The target is shikimate kinase from Hydrogenothermaceae, an enzyme that phosphorylates shikimate on the way to the aromatic amino acids. Its site for the binder spans several helices and loops, where charged side chains lie among nonpolar ones.

Target sequence: MRNIYLVGFMGSGKSTVGKLLAEKLGFRFVDIDQEIEKEEGKKIKDIFREKGESYFRDLEKRMIERFLGSKNLVVSTGGGLGADSENMRKMKENGTVIWLDTPLETVFERCKGDDERPLLKKNRKEIKELFEKRKKIYAQADIRISTEGKSPYQIVNEILGRIR

The starting design is a minibinder of 89 residues: GGGDDEDDEKEKIALQLYKELASEHFYAVMSYKYKFKQIKAALKNDPDMSGEEREKNKKRLIELEKDIKEYTKIYKDLEKMVKELEARQ

A model of the two together, with the target as the first chain:
Amino acid sequence: MRNIYLVGFMGSGKSTVGKLLAEKLGFRFVDIDQEIEKEEGKKIKDIFREKGESYFRDLEKRMIERFLGSKNLVVSTGGGLGADSENMRKMKENGTVIWLDTPLETVFERCKGDDERPLLKKNRKEIKELFEKRKKIYAQADIRISTEGKSPYQIVNEILGRIR
Amino acid sequence: GGGDDEDDEKEKIALQLYKELASEHFYAVMSYKYKFKQIKAALKNDPDMSGEEREKNKKRLIELEKDIKEYTKIYKDLEKMVKELEARQ
Repeated sequence: MRNIYLVGFMGSGKSTVGKLLAEKLGFRFVDIDQEIEKEEGKKIKDIFREKGESYFRDLEKRMIERFLGSKNLVVSTGGGLGADSENMRKMKENGTVIWLDTPLETVFERCKGDDERPLLKKNRKEIKELFEKRKKIYAQADIRISTEGKSPYQIVNEILGRIR
Repeated sequence: GGGDDEDDEKEKIALQLYKELASEHFYAVMSYKYKFKQIKAALKNDPDMSGEEREKNKKRLIELEKDIKEYTKIYKDLEKMVKELEARQ
């Protein structure tokens, strides 16, 4: 059975939804960022700092190629990998890409409480610009699932209904 | 329910979201730095690049440099906030 790739901006529930979906399908759950860190024995930030961007892109490429040779995976793609046009193309050729769509406003509301969030308020424009850039890539996914107002179980059931 | 329990839950949610925001900006900065290096190398090493393509690429470098500066600042601010919230945990 083809792999399932989950893409989405922060707060979209890729890991939680991905684990439950994998359980329901009898698939293996994979978090790409964790797999890279496990193999390198280092955090991704340290890999970039110590070995550079080209080295990290080679790791990323090898990881994607490994998934192309595998089946029955639910893959959480991390923030950067799933927002790259070439990676999106490869994932769509090898499996089903599902965008877990959470509006940025919903993410900010989850942090809302009092005036303790000046950093998010101060940088709202720049954060929104990054979100919009990534959204253009996520929108190329095979399936879009709106996450707003839904439990992880509801999201997984919706996914199951669309991939059958 | 209790206000203190709800505030603790909101703080845990905020911490996780700050971590994810920091990660998103870090990835963007690294991607833009990589693209910056590629364009700069093309400007130096491609003898067939037209004058129009050359000017377009110079404009792209300026835009990338601006984005790298902005997102690096945001990333560092977010990492600082994550560190402060983790110390409270």

All structures and binding outcomes here are computed, and none has been checked by experiment. Each candidate is made from the best design so far and compared with it, and every change is in the binder.

Q: The starting design cannot be placed reliably on the target, so Glu20, in its first helix, has no assignable partners. What does p.Glu20Asp do?

A: The candidate ranks better, and the change is carried forward. The binder now takes a defined position, with Asp20 against target Met10. Aspartate keeps the negative charge on a side chain one carbon shorter, which may fit more easily beside this target loop.

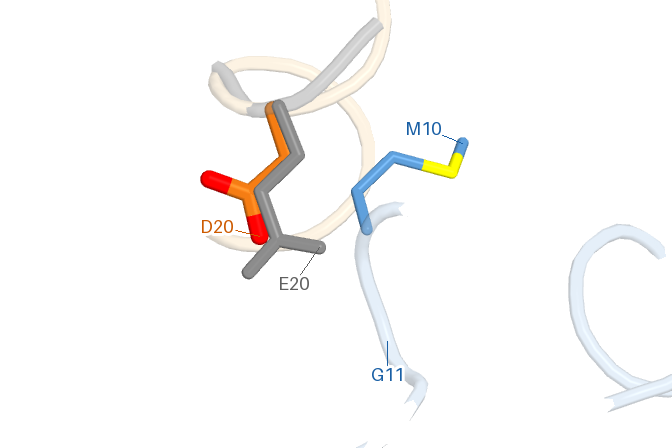
The change p.Glu20Asp, with the old side chain in gray, the new one in orange, and target Met10 and Gly11 in blue. Here and below, any dashes link polar atoms that lie close in one sampled model; the text goes by what most predictions agree on, which may be fewer bonds.

Q: Met81, in the binder's second helix, rests against target Glu116. How does p.Met81Asp fare?

A: Computed binding goes down, so Met81 stays. The model no longer settles on a placement for the binder. One possible reason is that, in this version of the design, the change puts a negative charge near the acidic Glu116.

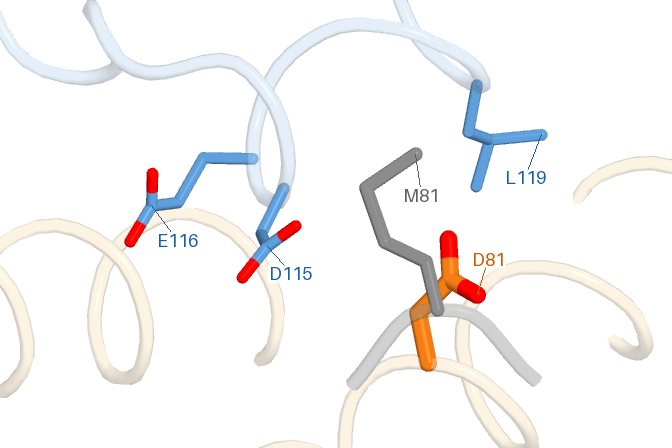
The change p.Met81Asp, shown with target Asp115, Glu116 and Leu119.

Q: Binder Ala28, in the first helix, touches target Leu130, while binder Met81 touches target Glu116. What follows from p.Ala28Lys + p.Met81Gly?

A: The pair is predicted to diminish binding and is dropped. No dependable arrangement of the complex emerges. Lysine may crowd Leu130, and glycine removes a side chain and can loosen a helix, but the two effects cannot be separated.

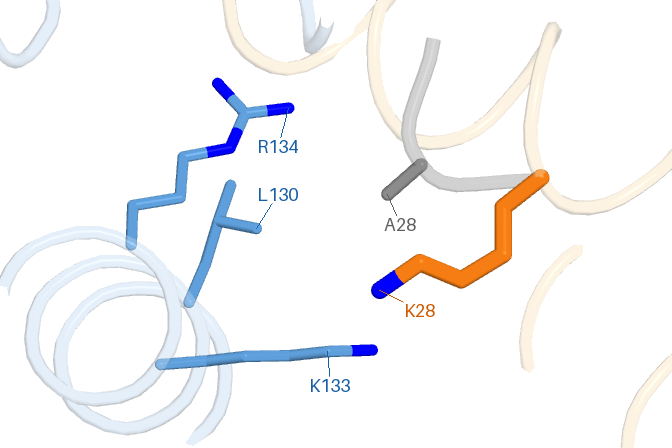
The change p.Ala28Lys, shown with target Leu130, Lys133 and Arg134.

Q: Tyr34, in the binder's first helix, lies against target Glu53, Ser54 and Arg57. What is the effect of p.Tyr34His?

A: This candidate ranks worse, and Tyr34 remains. Its position on the target is too uncertain to assign contacts. The smaller histidine ring may cover this stretch of target helix less well than tyrosine does.

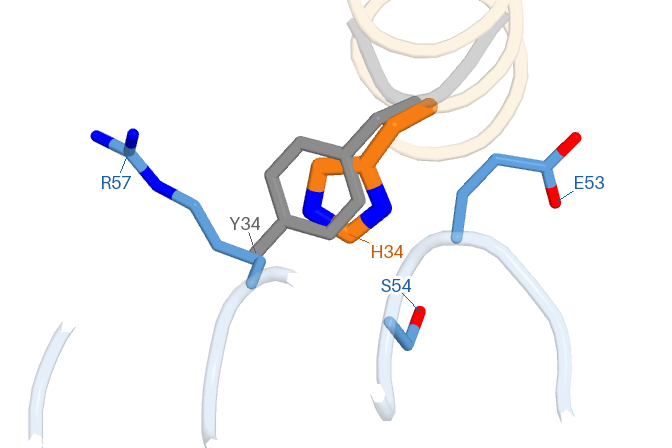
The change p.Tyr34His, overlaid on the earlier design's pose, with target Glu53, Ser54 and Arg57.

Q: Ile74, in the binder's second helix, meets target Asn123 and Glu126. Does p.Ile74Val matter?

A: The candidate is predicted to bind far more tightly and becomes the best design so far. Valine touches the same target residues, but the surrounding interface shifts. Binder Tyr71 gains a hydrogen bond to the backbone of target Leu130, binder Asp77 gains one to target Asn123, and binder Met81 reaches target Arg117. Binder Tyr27 and Leu78 lose contact with target Gly79 and Leu119, respectively. Removing a single carbon plausibly lets the second helix seat better.

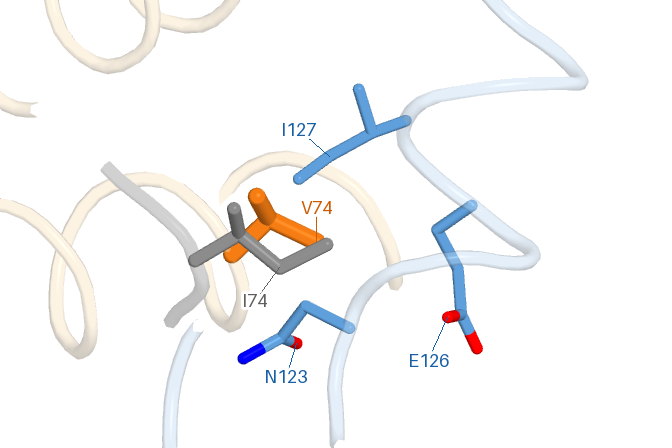
The change p.Ile74Val, shown with target Asn123, Glu126 and Ile127.

Q: His25, in the binder's first helix, sits against target Ile127 and Leu130. What happens with p.His25Trp?

A: Computed binding falls sharply, and His25 is retained. Tryptophan keeps those neighbors and adds target Glu126. Elsewhere, binder Tyr18 moves from target Arg117 to Glu116 and Leu119, binder Glu24 leaves target Phe9, and binder Tyr71 loses its hydrogen bond to the target backbone. The bulky ring probably pushes the interface out of register.

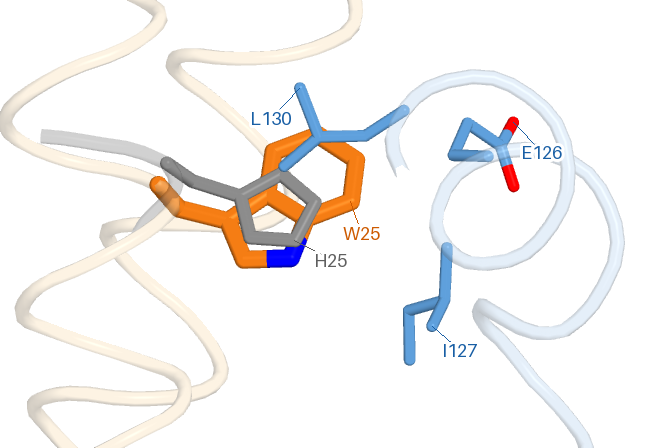
The change p.His25Trp, shown with target Glu126, Ile127 and Leu130.

Q: Asp77, in the binder's second helix, touches target Leu119, forms a salt bridge with target Lys122 and hydrogen-bonds to target Asn123. How does p.Asp77Ile compare?

A: It ranks far worse and is set aside. The binder has no trustworthy modeled position. Isoleucine can form neither the salt bridge nor the side-chain hydrogen bond, which suggests that these polar links help hold the second helix in place.

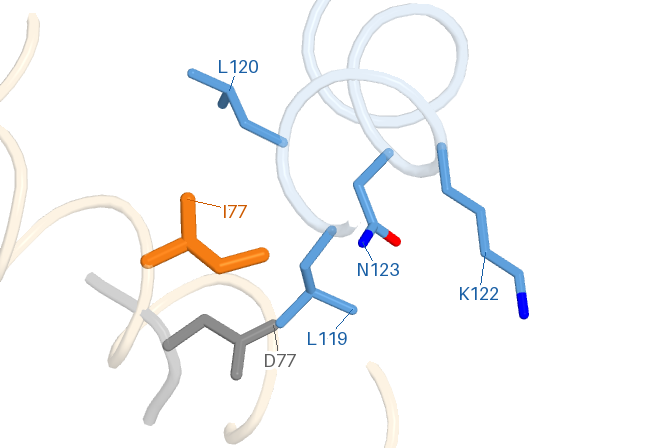
The change p.Asp77Ile, shown with target Leu119, Leu120, Lys122 and Asn123.

Q: Binder Tyr34 still covers target Glu53, Ser54 and Arg57. What does p.Tyr34Asn bring?

A: The candidate is predicted to bind more weakly, so tyrosine stays. Asn34 makes a backbone hydrogen bond to target Glu53, but the ring's packing is gone. Together with the histidine result, this suggests that the position benefits from a large aromatic surface.

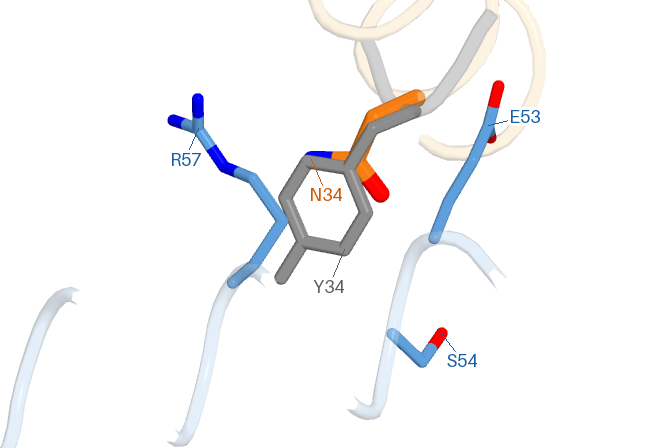
The change p.Tyr34Asn, shown with target Glu53, Ser54 and Arg57.

Q: Ala14, in the binder's first helix, only grazes target Arg117, and binder Met81 now rests on target Arg117 and Leu119. What comes of p.Ala14Ile + p.Met81Asp?

A: The combination is predicted to be very harmful, and neither change is kept. The model gives no reliable complex to inspect. A bulky, branched isoleucine may not fit where alanine does, but this candidate cannot show which change is responsible.

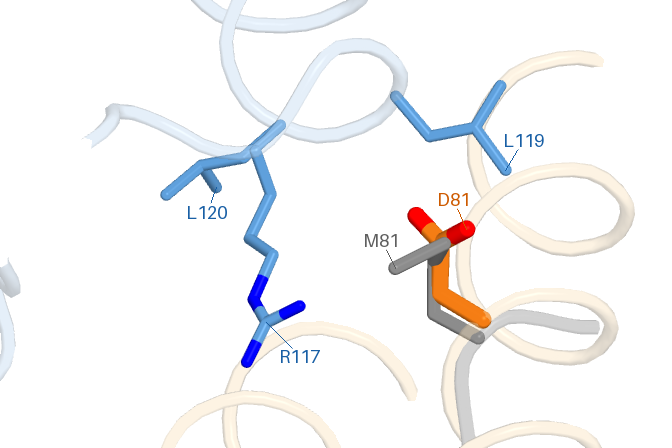
The change p.Met81Asp, overlaid on the earlier design's pose, with target Arg117, Leu119 and Leu120.

Q: Binder Val74 contacts target Asn123 and Glu126. Where does p.Val74Leu rank?

A: It ranks far worse, leaving Val74 in place. Leucine touches target Asn123 and Ile127, and binder Leu78 regains target Leu119. However, binder Asp77 loses its links to target Lys122 and Asn123, and binder Met81 leaves target Arg117. Both leucine and isoleucine trail valine, so a larger side chain here probably displaces the neighboring part of the helix.

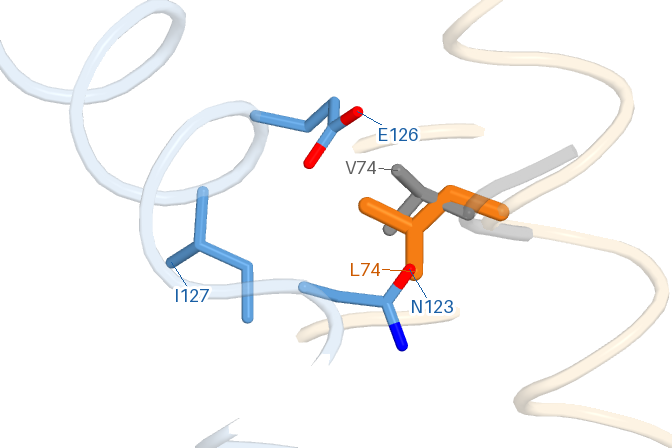
The change p.Val74Leu, shown with target Asn123, Glu126 and Ile127.

Q: Glu70, in the binder's second helix, lies near the similarly charged target Glu126 and Glu129, while binder Met81 contacts target Arg117 and Leu119. What is the result of p.Glu70Lys + p.Met81Asp?

A: Computed binding goes up, and both changes are carried forward. Lys70 lies along target Glu126 and forms a salt bridge with Glu129. Asp81 keeps methionine's neighbors, adding a salt bridge with target Arg117 and a hydrogen bond to the backbone of target Leu120. Binder Glu84 also pairs with Arg117, although binder Tyr71 loses its hydrogen bond to target Leu130.

Better charge matching is the likely reason, but neither change can take the credit alone. Asp81 also appears in two candidates that rank worse, so its value may depend on the surrounding sequence, or Lys70 may outweigh its cost.

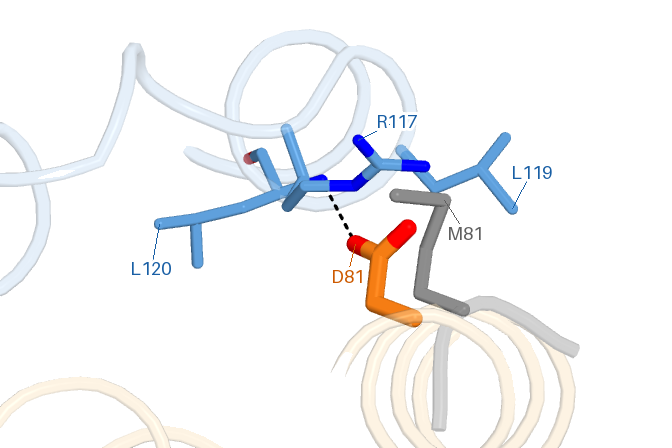
The change p.Met81Asp, shown with target Arg117, Leu119 and Leu120.

Q: Glu24, in the binder's first helix, touches target Phe9, Met10 and Arg134, with a hydrogen bond to the Met10 backbone and both a salt bridge and a backbone hydrogen bond to Arg134. Binder Asp81 engages target Arg117, Leu119 and Leu120. How does p.Glu24Ile + p.Asp81Lys fare?

A: The candidate is predicted to bind more weakly and is not kept. Ile24 retains the packing and adds target Leu130, but loses the polar links. Lys81 lies against target Glu116 and Leu119, with no bridge to Arg117, and binder Lys37 loses its bridge to target Glu53. Removing acidic partners from the target's arginines probably costs binding, though each change's share is unknown.

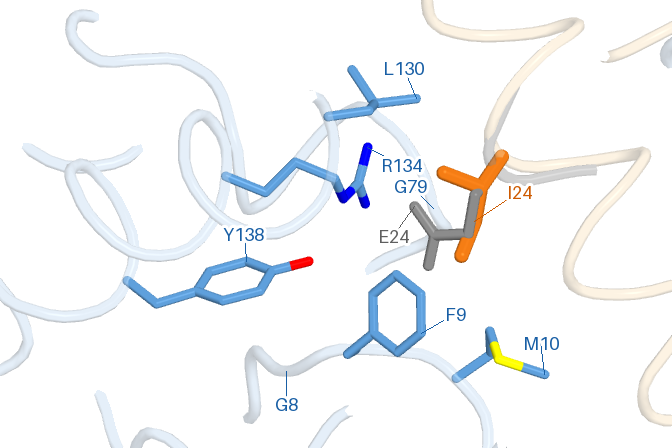
The change p.Glu24Ile, shown with target residues including Phe9, Met10, Leu130, Arg134 and Tyr138.

Q: Binder Lys70 touches target Glu126 and pairs with target Glu129. What does p.Lys70His do?

A: It is predicted to diminish binding greatly, so lysine remains. Histidine still touches Glu126, but a hydrogen bond replaces the salt bridge to Glu129. Among other shifts, binder Glu24 leaves target Phe9 and binder Asp77 leaves target Leu119. Histidine is shorter and mostly uncharged, so it likely complements this acidic patch less well.

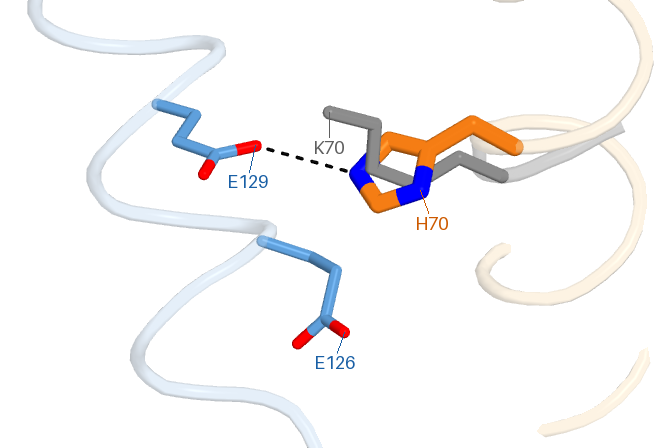
The change p.Lys70His, shown with target Glu126 and Glu129.

Q: Leu17, in the binder's first helix, leans on target Arg110 and Cys111. What happens with p.Leu17Gly?

A: The change is predicted to boost binding and joins the best design so far. Gly17 only brushes target Val107 and Cys111. Nearby, binder Ile13 now meets target Arg110, while binder Ala14 touches Cys111 and forms a hydrogen bond with Arg110, backbone to backbone. Some contacts disappear, including binder Leu21 with target Phe9 and binder Tyr27 with target Phe56. Glycine usually destabilizes helices, but here the missing side chain may let the backbones approach more closely.

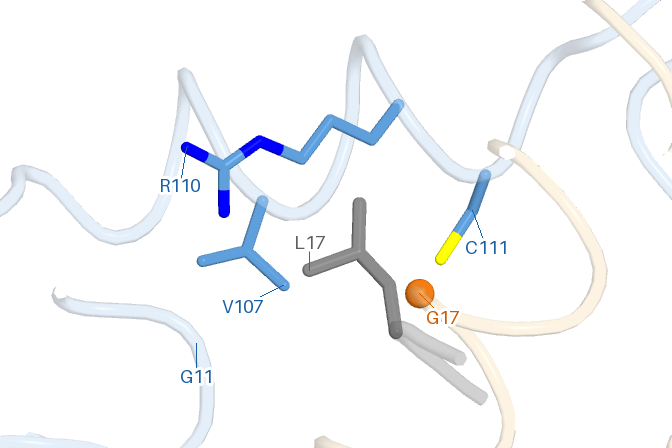
The change p.Leu17Gly, shown with target Gly11, Val107, Arg110 and Cys111.

Q: Glu79, in the binder's second helix, forms a salt bridge with target Lys45. What is the effect of p.Glu79Ile?

A: The candidate ranks about the same, and Glu79 stays. Isoleucine makes no lasting contact with the target. The bridge therefore seems to contribute little, perhaps because water competes for both charges.

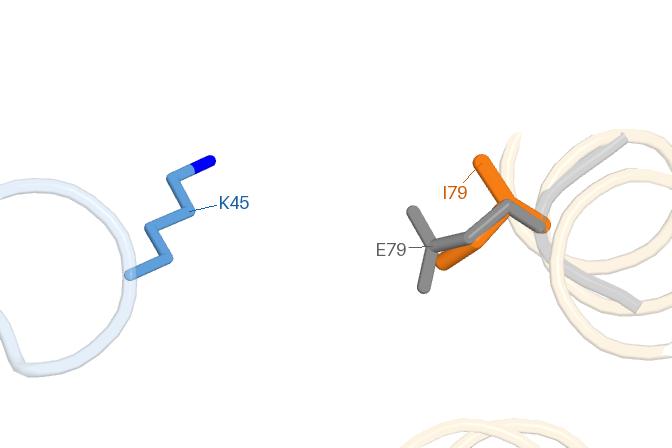
The change p.Glu79Ile, shown with target Lys45.

Q: Tyr18, in the binder's first helix, sits among target Cys111, Arg117 and Leu120. How does p.Tyr18Phe compare?

A: Computed binding is essentially unchanged, and Tyr18 is retained. Phenylalanine keeps the same partners, although binder Asp81 loses contact with target Leu119. The ring appears to do the work here, with little help from the hydroxyl group.

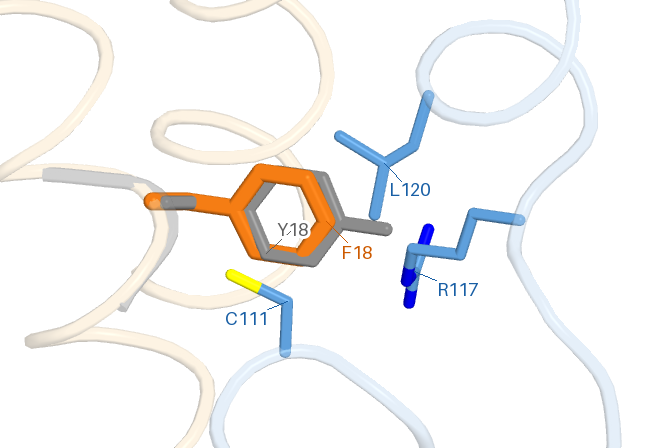
The change p.Tyr18Phe, shown with target Cys111, Arg117 and Leu120.

The best design overall carries p.Leu17Gly + p.Glu20Asp + p.Glu70Lys + p.Ile74Val + p.Met81Asp. It ranks far better than the start, and its interface is modeled with confidence.

Final sequence: GGGDDEDDEKEKIALQGYKDLASEHFYAVMSYKYKFKQIKAALKNDPDMSGEEREKNKKRLIELEKDIKKYTKVYKDLEKDVKELEARQ

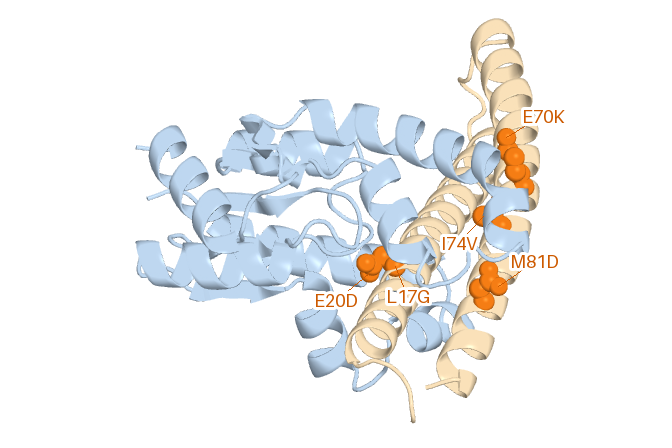
The whole final complex, with the target in pale blue, the binder in pale orange, and side chains that differ from the start as orange spheres.

Along the binder's first helix, the predictions favor compact residues at one end: Ala14 and Gly17 near target Arg110 and Cys111, and Asp20 beside target Met10. Position 18 accepts tyrosine or phenylalanine. Acidic Glu24 supplies polar links to target Met10, Arg134 and Tyr138, His25 fits against target Ile127 and Leu130, and the broad ring of Tyr34 covers target Glu53, Ser54 and Arg57. Binder Leu21 and Tyr27 also sit in the modeled interface, though no candidate varies them.

Along the second helix, the predictions favor a small valine at position 74 flanked by matching charges: binder Lys70 for target Glu126 and Glu129, and binder Asp77 for target Lys122 and Asn123. Binder Asp81 and Glu84 pair with target Arg117, though Asp81 is favored only in the company of Lys70. The predictions argue against added bulk at positions 17, 25 and 74, smaller side chains at 34, and loss of the complementary charge at 70 or 77.